# Designing a minibinder against a Caulobacterales Tat pathway signal protein

The site on this Tat pathway signal protein from Caulobacterales posed a mixed chemical problem. Its strands presented glycines and backbone groups beside tyrosine and leucine side chains, with acidic and basic residues close by. A 63-residue minibinder had to cover the nonpolar surface while accommodating the polar groups around it.

Target sequence: MTSRRSLLILAAALAAAPPLARAEEQKKKGGGLTYLQLQTLSATVLRGDGRRGVMTVEVGVDIPNNGLRARAQISQPRLRAAYVQALQTYASGLGPGAPPDADYISRMLQTETDHVLGGPGGKLLLGTILIN

Starting binder: QKKLSLGEFIFLHLLQRPDADPSDYFGSIEEAEEALKEAIENFPELREKLEKKFEEIKKKLEQ

Backbone model:
């Protein structure tokens, strides 16, 4: 019935002034208050003709917890370094002209996110993947 | 590099993850509809794909 809304309404009875209600309002507006967009990642690949190409991957991390998000902002260089290393390792194993596997890349980068943040709490989002 | 909103990122993500459950990302159809509008504004060339994905999301959330 109102599983998430029930939690809001009846947990909002517990939250006569709840931070949960405020956080959900921000999510409803689609705001960027809970997420970080990182610089586009790049890695070298082989194209189908055997020439070198560049894979670019847009990434963001949604981190609803304010404290964890603040720490993630400070740790952005660590996040970026982990992502670039993982992506280059993945790209080095691709055959010439092979299409990138977005599902695998998402899982791989989620693992790196959890490692750098010291646990779950950040949800990795993929934007555009291109090979040039 | 263009800044994307959370909703736009979620749509781009879901376009690439056909097996992902939209209810893990959107709490309501209204939320998804707002994200769709933002995504179309910034990626008008993807409008058809975005609208098709939104219809899939709407069907899943109506259950």
């Amino acid at each position: 019935m109102t599983s998430r809304r029930s939690l809001l309404i009846l947990a909002a009875a517990l939250a006569a002034a709840p931070p949960l209600a405020r956080a959900e309002e921000q999510k409803k507006k689609g705001g960027g208050l809970t997420y970080l967009q990182l610089q586009t990642l790049s890695a070298t690949v082989l194209r189908g003709d055997g020439r070198r190409g560049v894979m670019t991957v847009e990434v963001g991390v949604d981190i609803p917890n304010n404290g964890l998000r603040a720490r993630a902002q400070i740790s952005q260089p660590r996040l970026r370094a982990a992502y670039v290393q993982a992506l280059q390792t993945y790209a080095s194993g691709l055959g010439p002209g092979a299409p990138p596997d977005a599902d695998y890349i998402s899982r791989m980068l989620q693992t790196e996110t959890d490692h750098v943040l010291g646990g779950p709490g950040g949800k990795l989002l993929l934007g555009t993947i291109l090979i040039n | 590099q263009k800044k994307l909103s959370l909703g736009e990122f979620i749509f781009l993500h879901l376009l690439q993850r056909p097996d992902a459950d939209p209810s893990d990302y959107f709490g309501s159809i209204e939320e998804a509809e707002e994200a769709l509008k933002e995504a179309i504004e910034n990626f008008p060339e993807l409008r058809e794909k975005l609208e098709k994905k939104f219809e899939e999301i709407k069907k899943k959330l109506e259950q």

Every complex described here was modeled, and every binding outcome is a prediction rather than a measurement. Each candidate carried binder mutations and was compared with the working design, the best one up to that point.

## 1. S5→A

The S5→A mutation was computed to be unfavorable. The binder's loop serine had only grazed target Y35, yet the alanine candidate had no reliable pose. So faint a contact did not explain the result.

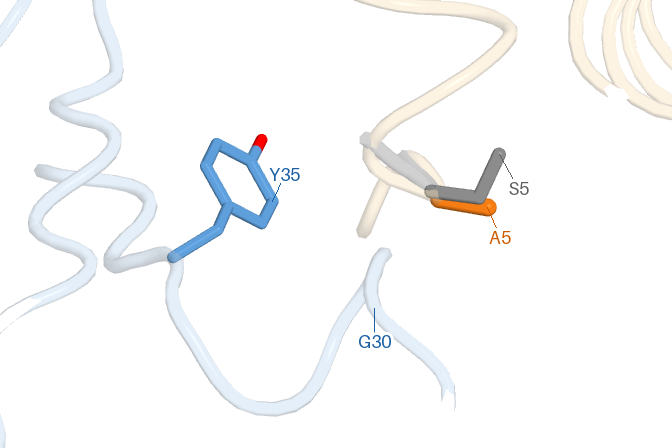
Binder S5→A near target G30 and Y35, with the old side chain gray, the new one orange and target residues blue. Only one of the repeated predictions is pictured each time, with dashes for its possible hydrogen bonds; the discussion ignores those that don't recur across predictions.

## 2. F9→M

F9→M, in the binder's first helix, was computed to be favorable and entered the working design. Methionine kept phenylalanine's packing against target Y35, V59, L125, L126 and G127 but gave up Q37, E58 and G60. A flexible nonpolar chain may have fitted this strand surface more comfortably than a rigid ring.

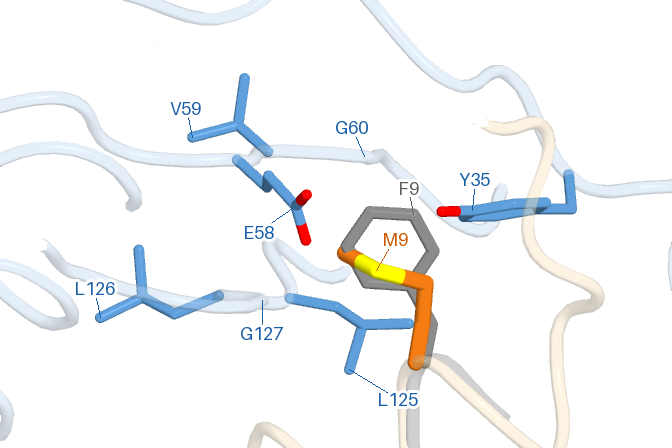
F9→M beside target Y35, V59 and L125–G127.

## 3. Q1→Y

At the binder's N-terminus, Q1→Y was computed to be strongly unfavorable. Glutamine had hydrogen-bonded to the backbone of target L38 and rested on Q39; tyrosine lay against both without that bond. Binder M9 also lost contact with target L126. The bulky ring may have been hard to accommodate at this loop.

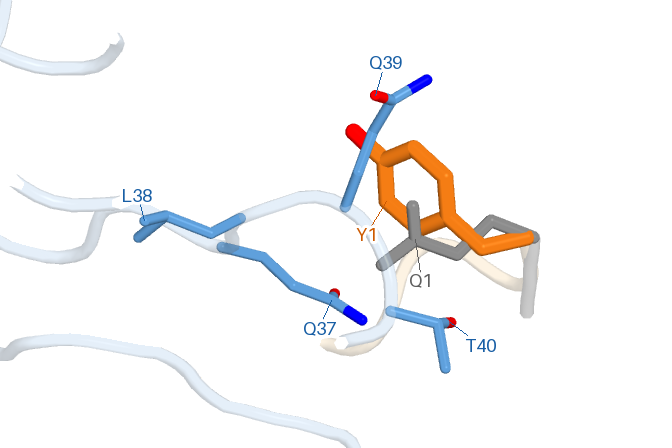
Q1→Y beside target Q37–T40.

## 4. L6→I and L12→F

Together, L6→I and L12→F were computed to be highly unfavorable, leaving no dependable pose. These first-helix leucines had covered target G31, Y35 and D62 (from position 6) and G127 (from position 12). Either altered shape might have disturbed the fit, but their effects could not be separated.

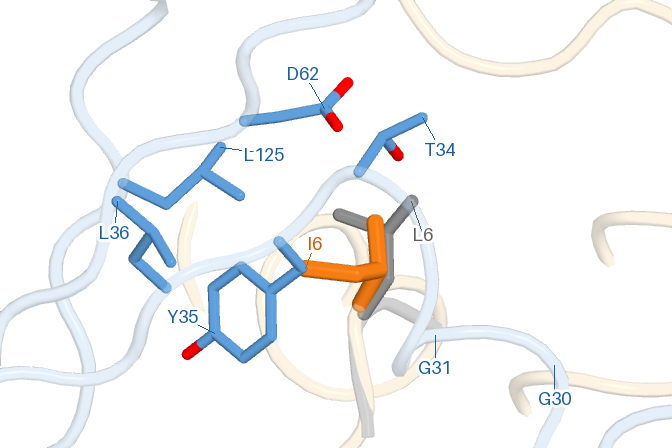
L6→I near target G31, Y35 and D62, with the candidate laid onto the earlier pose.

## 5. L4→Q and L6→F

The pairing of L4→Q with L6→F was computed to be unfavorable. Binder Q4 kept the backbone hydrogen bond to target Q37 and added a hydrogen bond to E58, while binder F6 extended its packing to target G32 and L125. However, the pose shifted, separating binder M9 from target L126 and binder Y25 from target K123. That rearrangement may have outweighed the local gains.

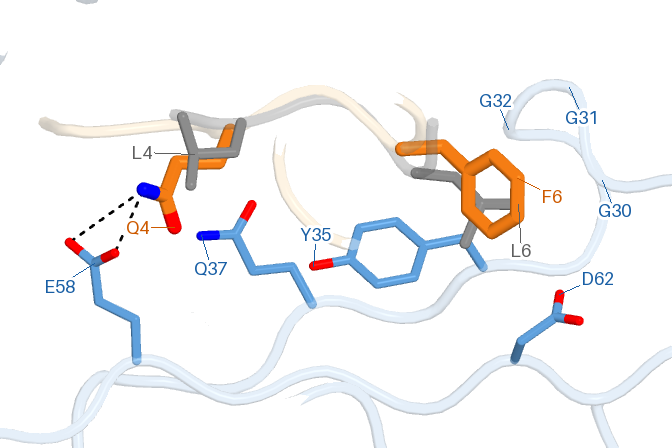
L4→Q and L6→F near target Y35, Q37, E58 and D62, with the old binder laid onto the new pose.

## 6. L4→R

L4→R was computed to be strongly favorable and was carried forward. Leucine had held target Q37 only through a backbone hydrogen bond. Arginine preserved it and reached from the binder's N-terminal loop to target E58, packing there and forming a salt bridge. Pairing with this acid was the likely source of the gain.

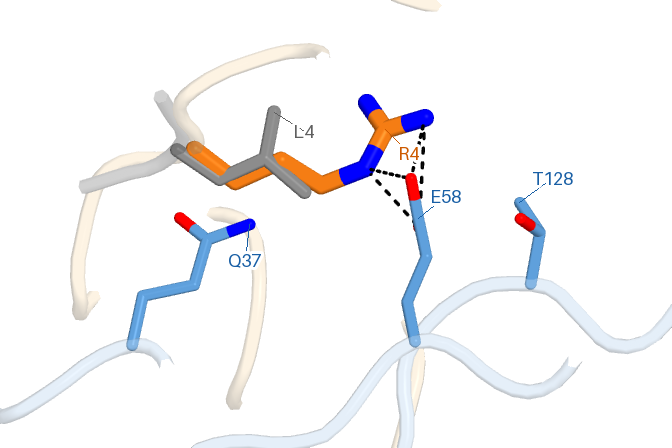
L4→R with target Q37, E58 and T128.

## 7. R4→N

Shortening the same side chain with R4→N was computed to be unfavorable. Asparagine still bonded to target Q37 through its backbone, but offered E58 only a neutral hydrogen bond in place of packing and a salt bridge. This suggested that charge and reach both mattered, and arginine stayed.

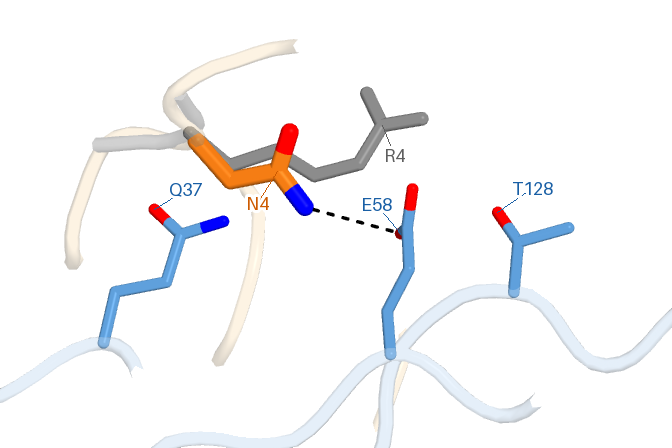
R4→N with target Q37, E58 and T128.

## 8. L12→R

L12→R was computed to be about neutral and was not adopted. Both side chains lay against target G127. Arginine's hydrocarbon stem could presumably stand in for leucine, although its charge found no partner.

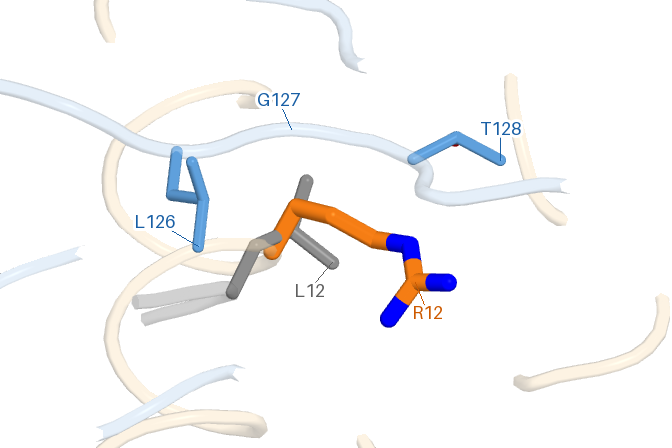
L12→R beside target L126–T128.

## 9. Y25→L

In a binder loop beyond the first helix, Y25→L was computed to be very unfavorable. Tyrosine had spanned target K123 and L125, whereas leucine reached only K123. The pose also moved, bringing binder R17 near the like-charged target K123. The ring probably helped both to cover L125 and to orient the binder.

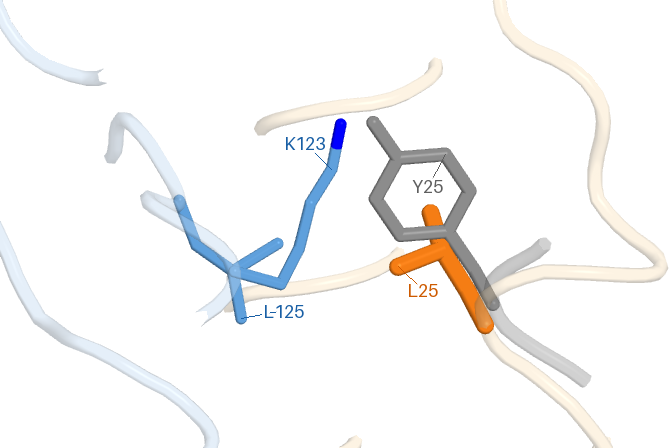
Y25→L against target K123 and L125.

## 10. E8→L and R17→I

The candidate carrying E8→L and R17→I was computed to be favorable and became the working design. Helix position 8 had no persistent target contact before or after. At loop position 17, isoleucine still touched target D103 but gave up arginine's salt bridge to it and hydrogen bond to S106. Those polar links were evidently dispensable here, but the contacts did not explain the gain, and neither mutation could be credited alone.

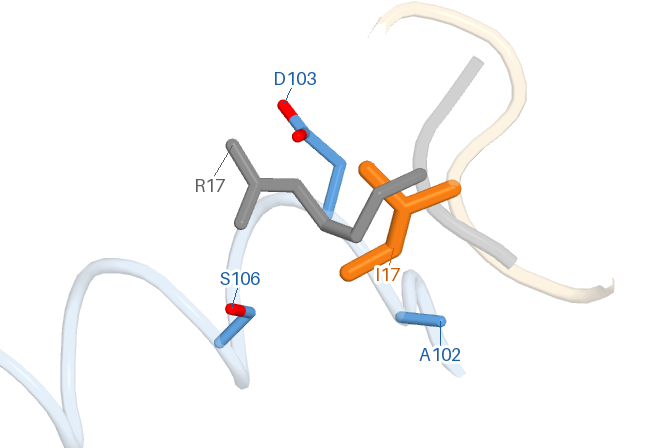
R17→I near target A102, D103 and S106.

## 11. M9→F and I17→A

Combining M9→F with I17→A was computed to be unfavorable. Phenylalanine regained target Q37, E58 and G60, alanine still touched target D103, and the pose shifted. The result agreed with the earlier preference for methionine, though the smaller residue at position 17 may have contributed.

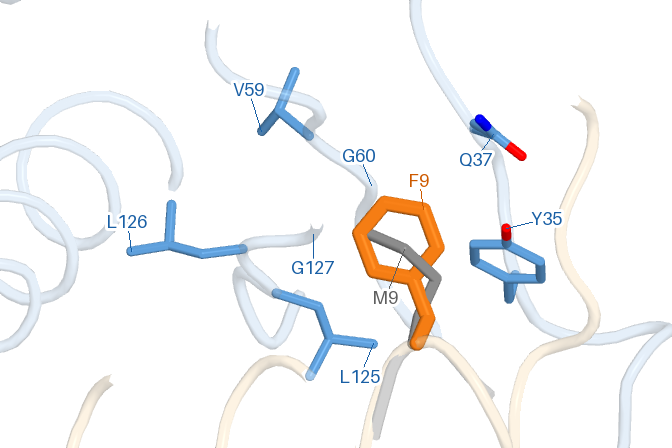
M9→F among target Y35, Q37, V59, G60 and L125–G127.

## 12. Q1→T

Q1→T was computed to be essentially neutral, so glutamine remained. It had been hydrogen-bonding to target L38 and T40 and packing on Q39; threonine merely brushed Q37, Q39 and T40. Since losing these bonds cost little, tyrosine's earlier penalty more plausibly came from its bulk.

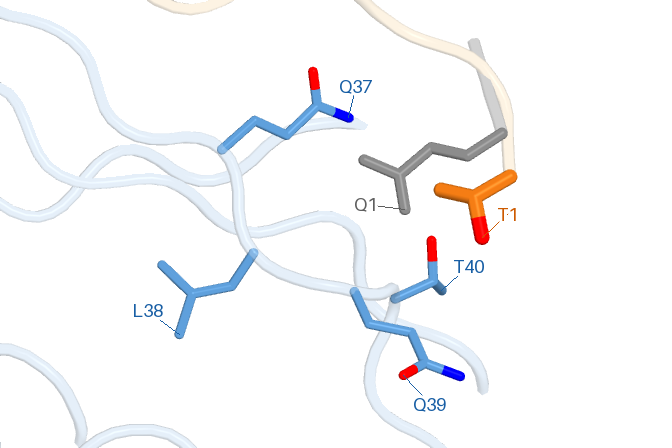
Q1→T beside target Q37–T40.

## 13. M9→E and F43→E

M9→E with F43→E was computed to be severely unfavorable, and no trustworthy pose emerged. Methionine had covered the target's strands around Y35 and L125, while the binder's loop phenylalanine had rested on target T128. Burying a carboxylate without a partner is costly, so either mutation could have been responsible.

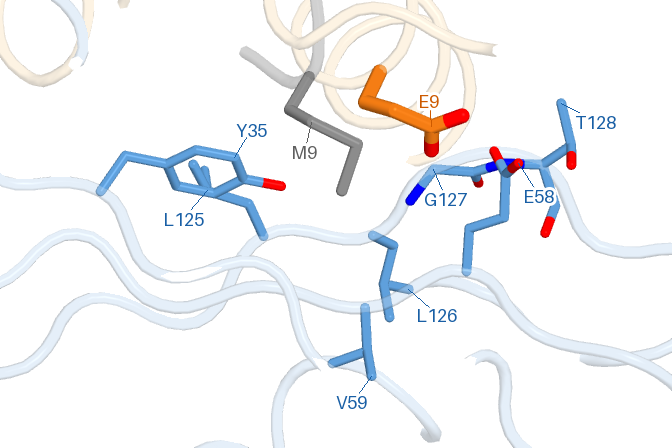
M9→E near target Y35, E58, V59 and L125–T128, with the candidate laid onto the earlier pose.

## 14. Q16→N

Late in the first helix, Q16→N was computed to be about neutral and was not kept. The shorter amide preserved glutamine's hydrogen bonds to the backbone of target L126 and G127, and added packing on A102 without evident benefit.

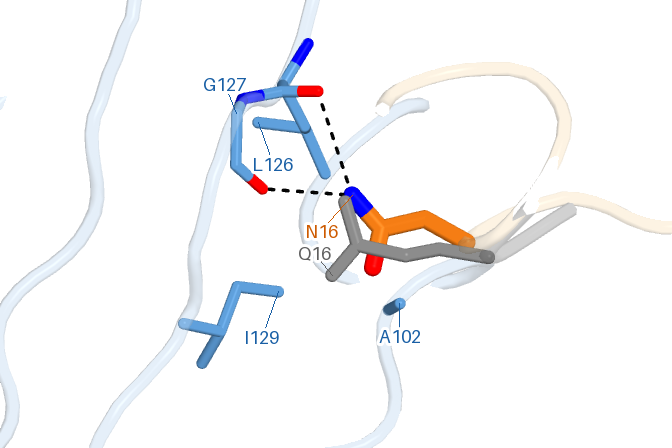
Q16→N with target A102, L126, G127 and I129.

## 15. Q16→G

Removing that side chain through Q16→G was also computed to be neutral, leaving the working design unchanged. Glycine lost the bonds to target L126 and G127 and scarcely reached A102, on which binder I17 now packed. The amide's bonds apparently contributed little net benefit.

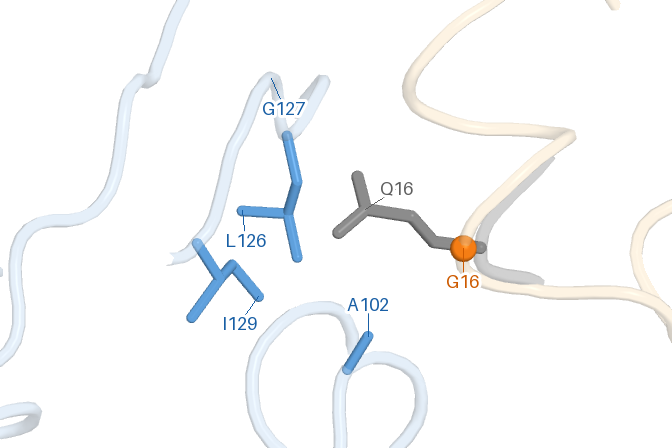
Q16→G with target A102, L126, G127 and I129.

## 16. K2→T

K2→T was computed to be neither favorable nor unfavorable, and lysine stayed. Both residues hydrogen-bonded to target Q37 through the binder's loop backbone, which probably explained why the side chain mattered little.

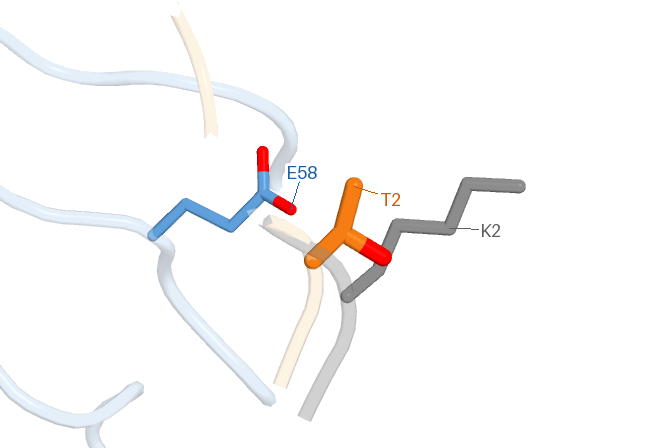
K2→T with target E58.

## 17. L12→H and Q16→Y

Introduced together, L12→H and Q16→Y were computed to be strongly unfavorable. Histidine stayed against target G127 and added a hydrogen bond to the L126 backbone, while tyrosine traded glutamine's hydrogen bonds for packing on target A102. Binder H13 lost its backbone-to-backbone bond with target L126, and binder L6 and M9 lost some packing. Because glycine had been tolerated at position 16, crowding by one or both rings seemed likelier than loss of the amide.

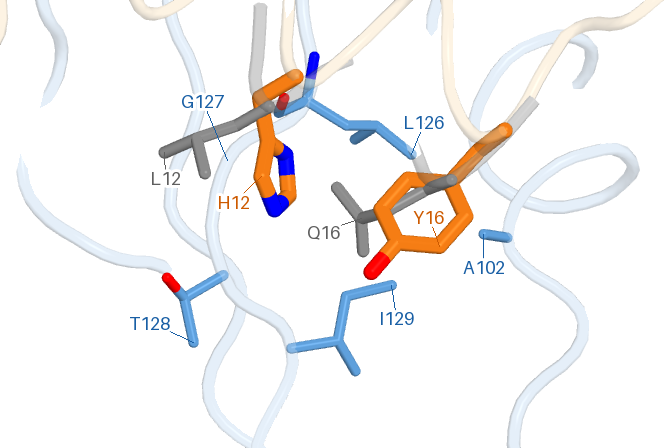
L12→H and Q16→Y near target A102 and L126–I129.

## What this target wants from a binder

The best design carried L4→R, E8→L, F9→M and R17→I. It was computed to be far more favorable than the start, with a confidently modeled interface.

Final binder: QKKRSLGLMIFLHLLQIPDADPSDYFGSIEEAEEALKEAIENFPELREKLEKKFEEIKKKLEQ

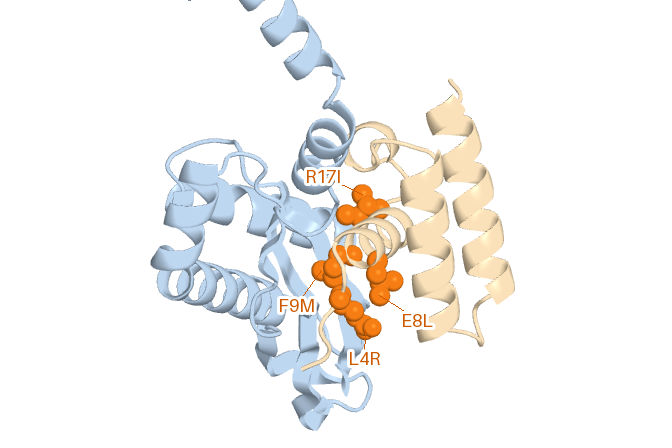
The final complex, with the target pale blue, the binder pale orange and side chains that differ from the start as orange spheres.

The predictions favored a nonpolar center with a well-placed charge beside it: methionine at binder position 9 over target Y35, V59 and L125–G127, a long, positive arginine at position 4 for target E58, and tyrosine at position 25 across target K123 and L125. Binder L6, I10 and F43 supplied further packing, though none was tested alone. Backbone bonds linked binder positions 2 and 4 to target Q37, H13 to target L126, and D24 to target K123.

The margins were more permissive. Binder positions 1 and 2 accepted threonine, 12 accepted arginine, 16 accepted asparagine or glycine, and 17 needed no salt bridge when paired with L8.

The predictions argued against tyrosine at binder position 1, alanine at 5 and leucine at 25. With less certainty, since these mutations came in pairs, they also discouraged reshaping L6, placing rings at 12 or 16, and putting acids at 9 or 43. Extra contacts alone were a poor guide to a favorable prediction.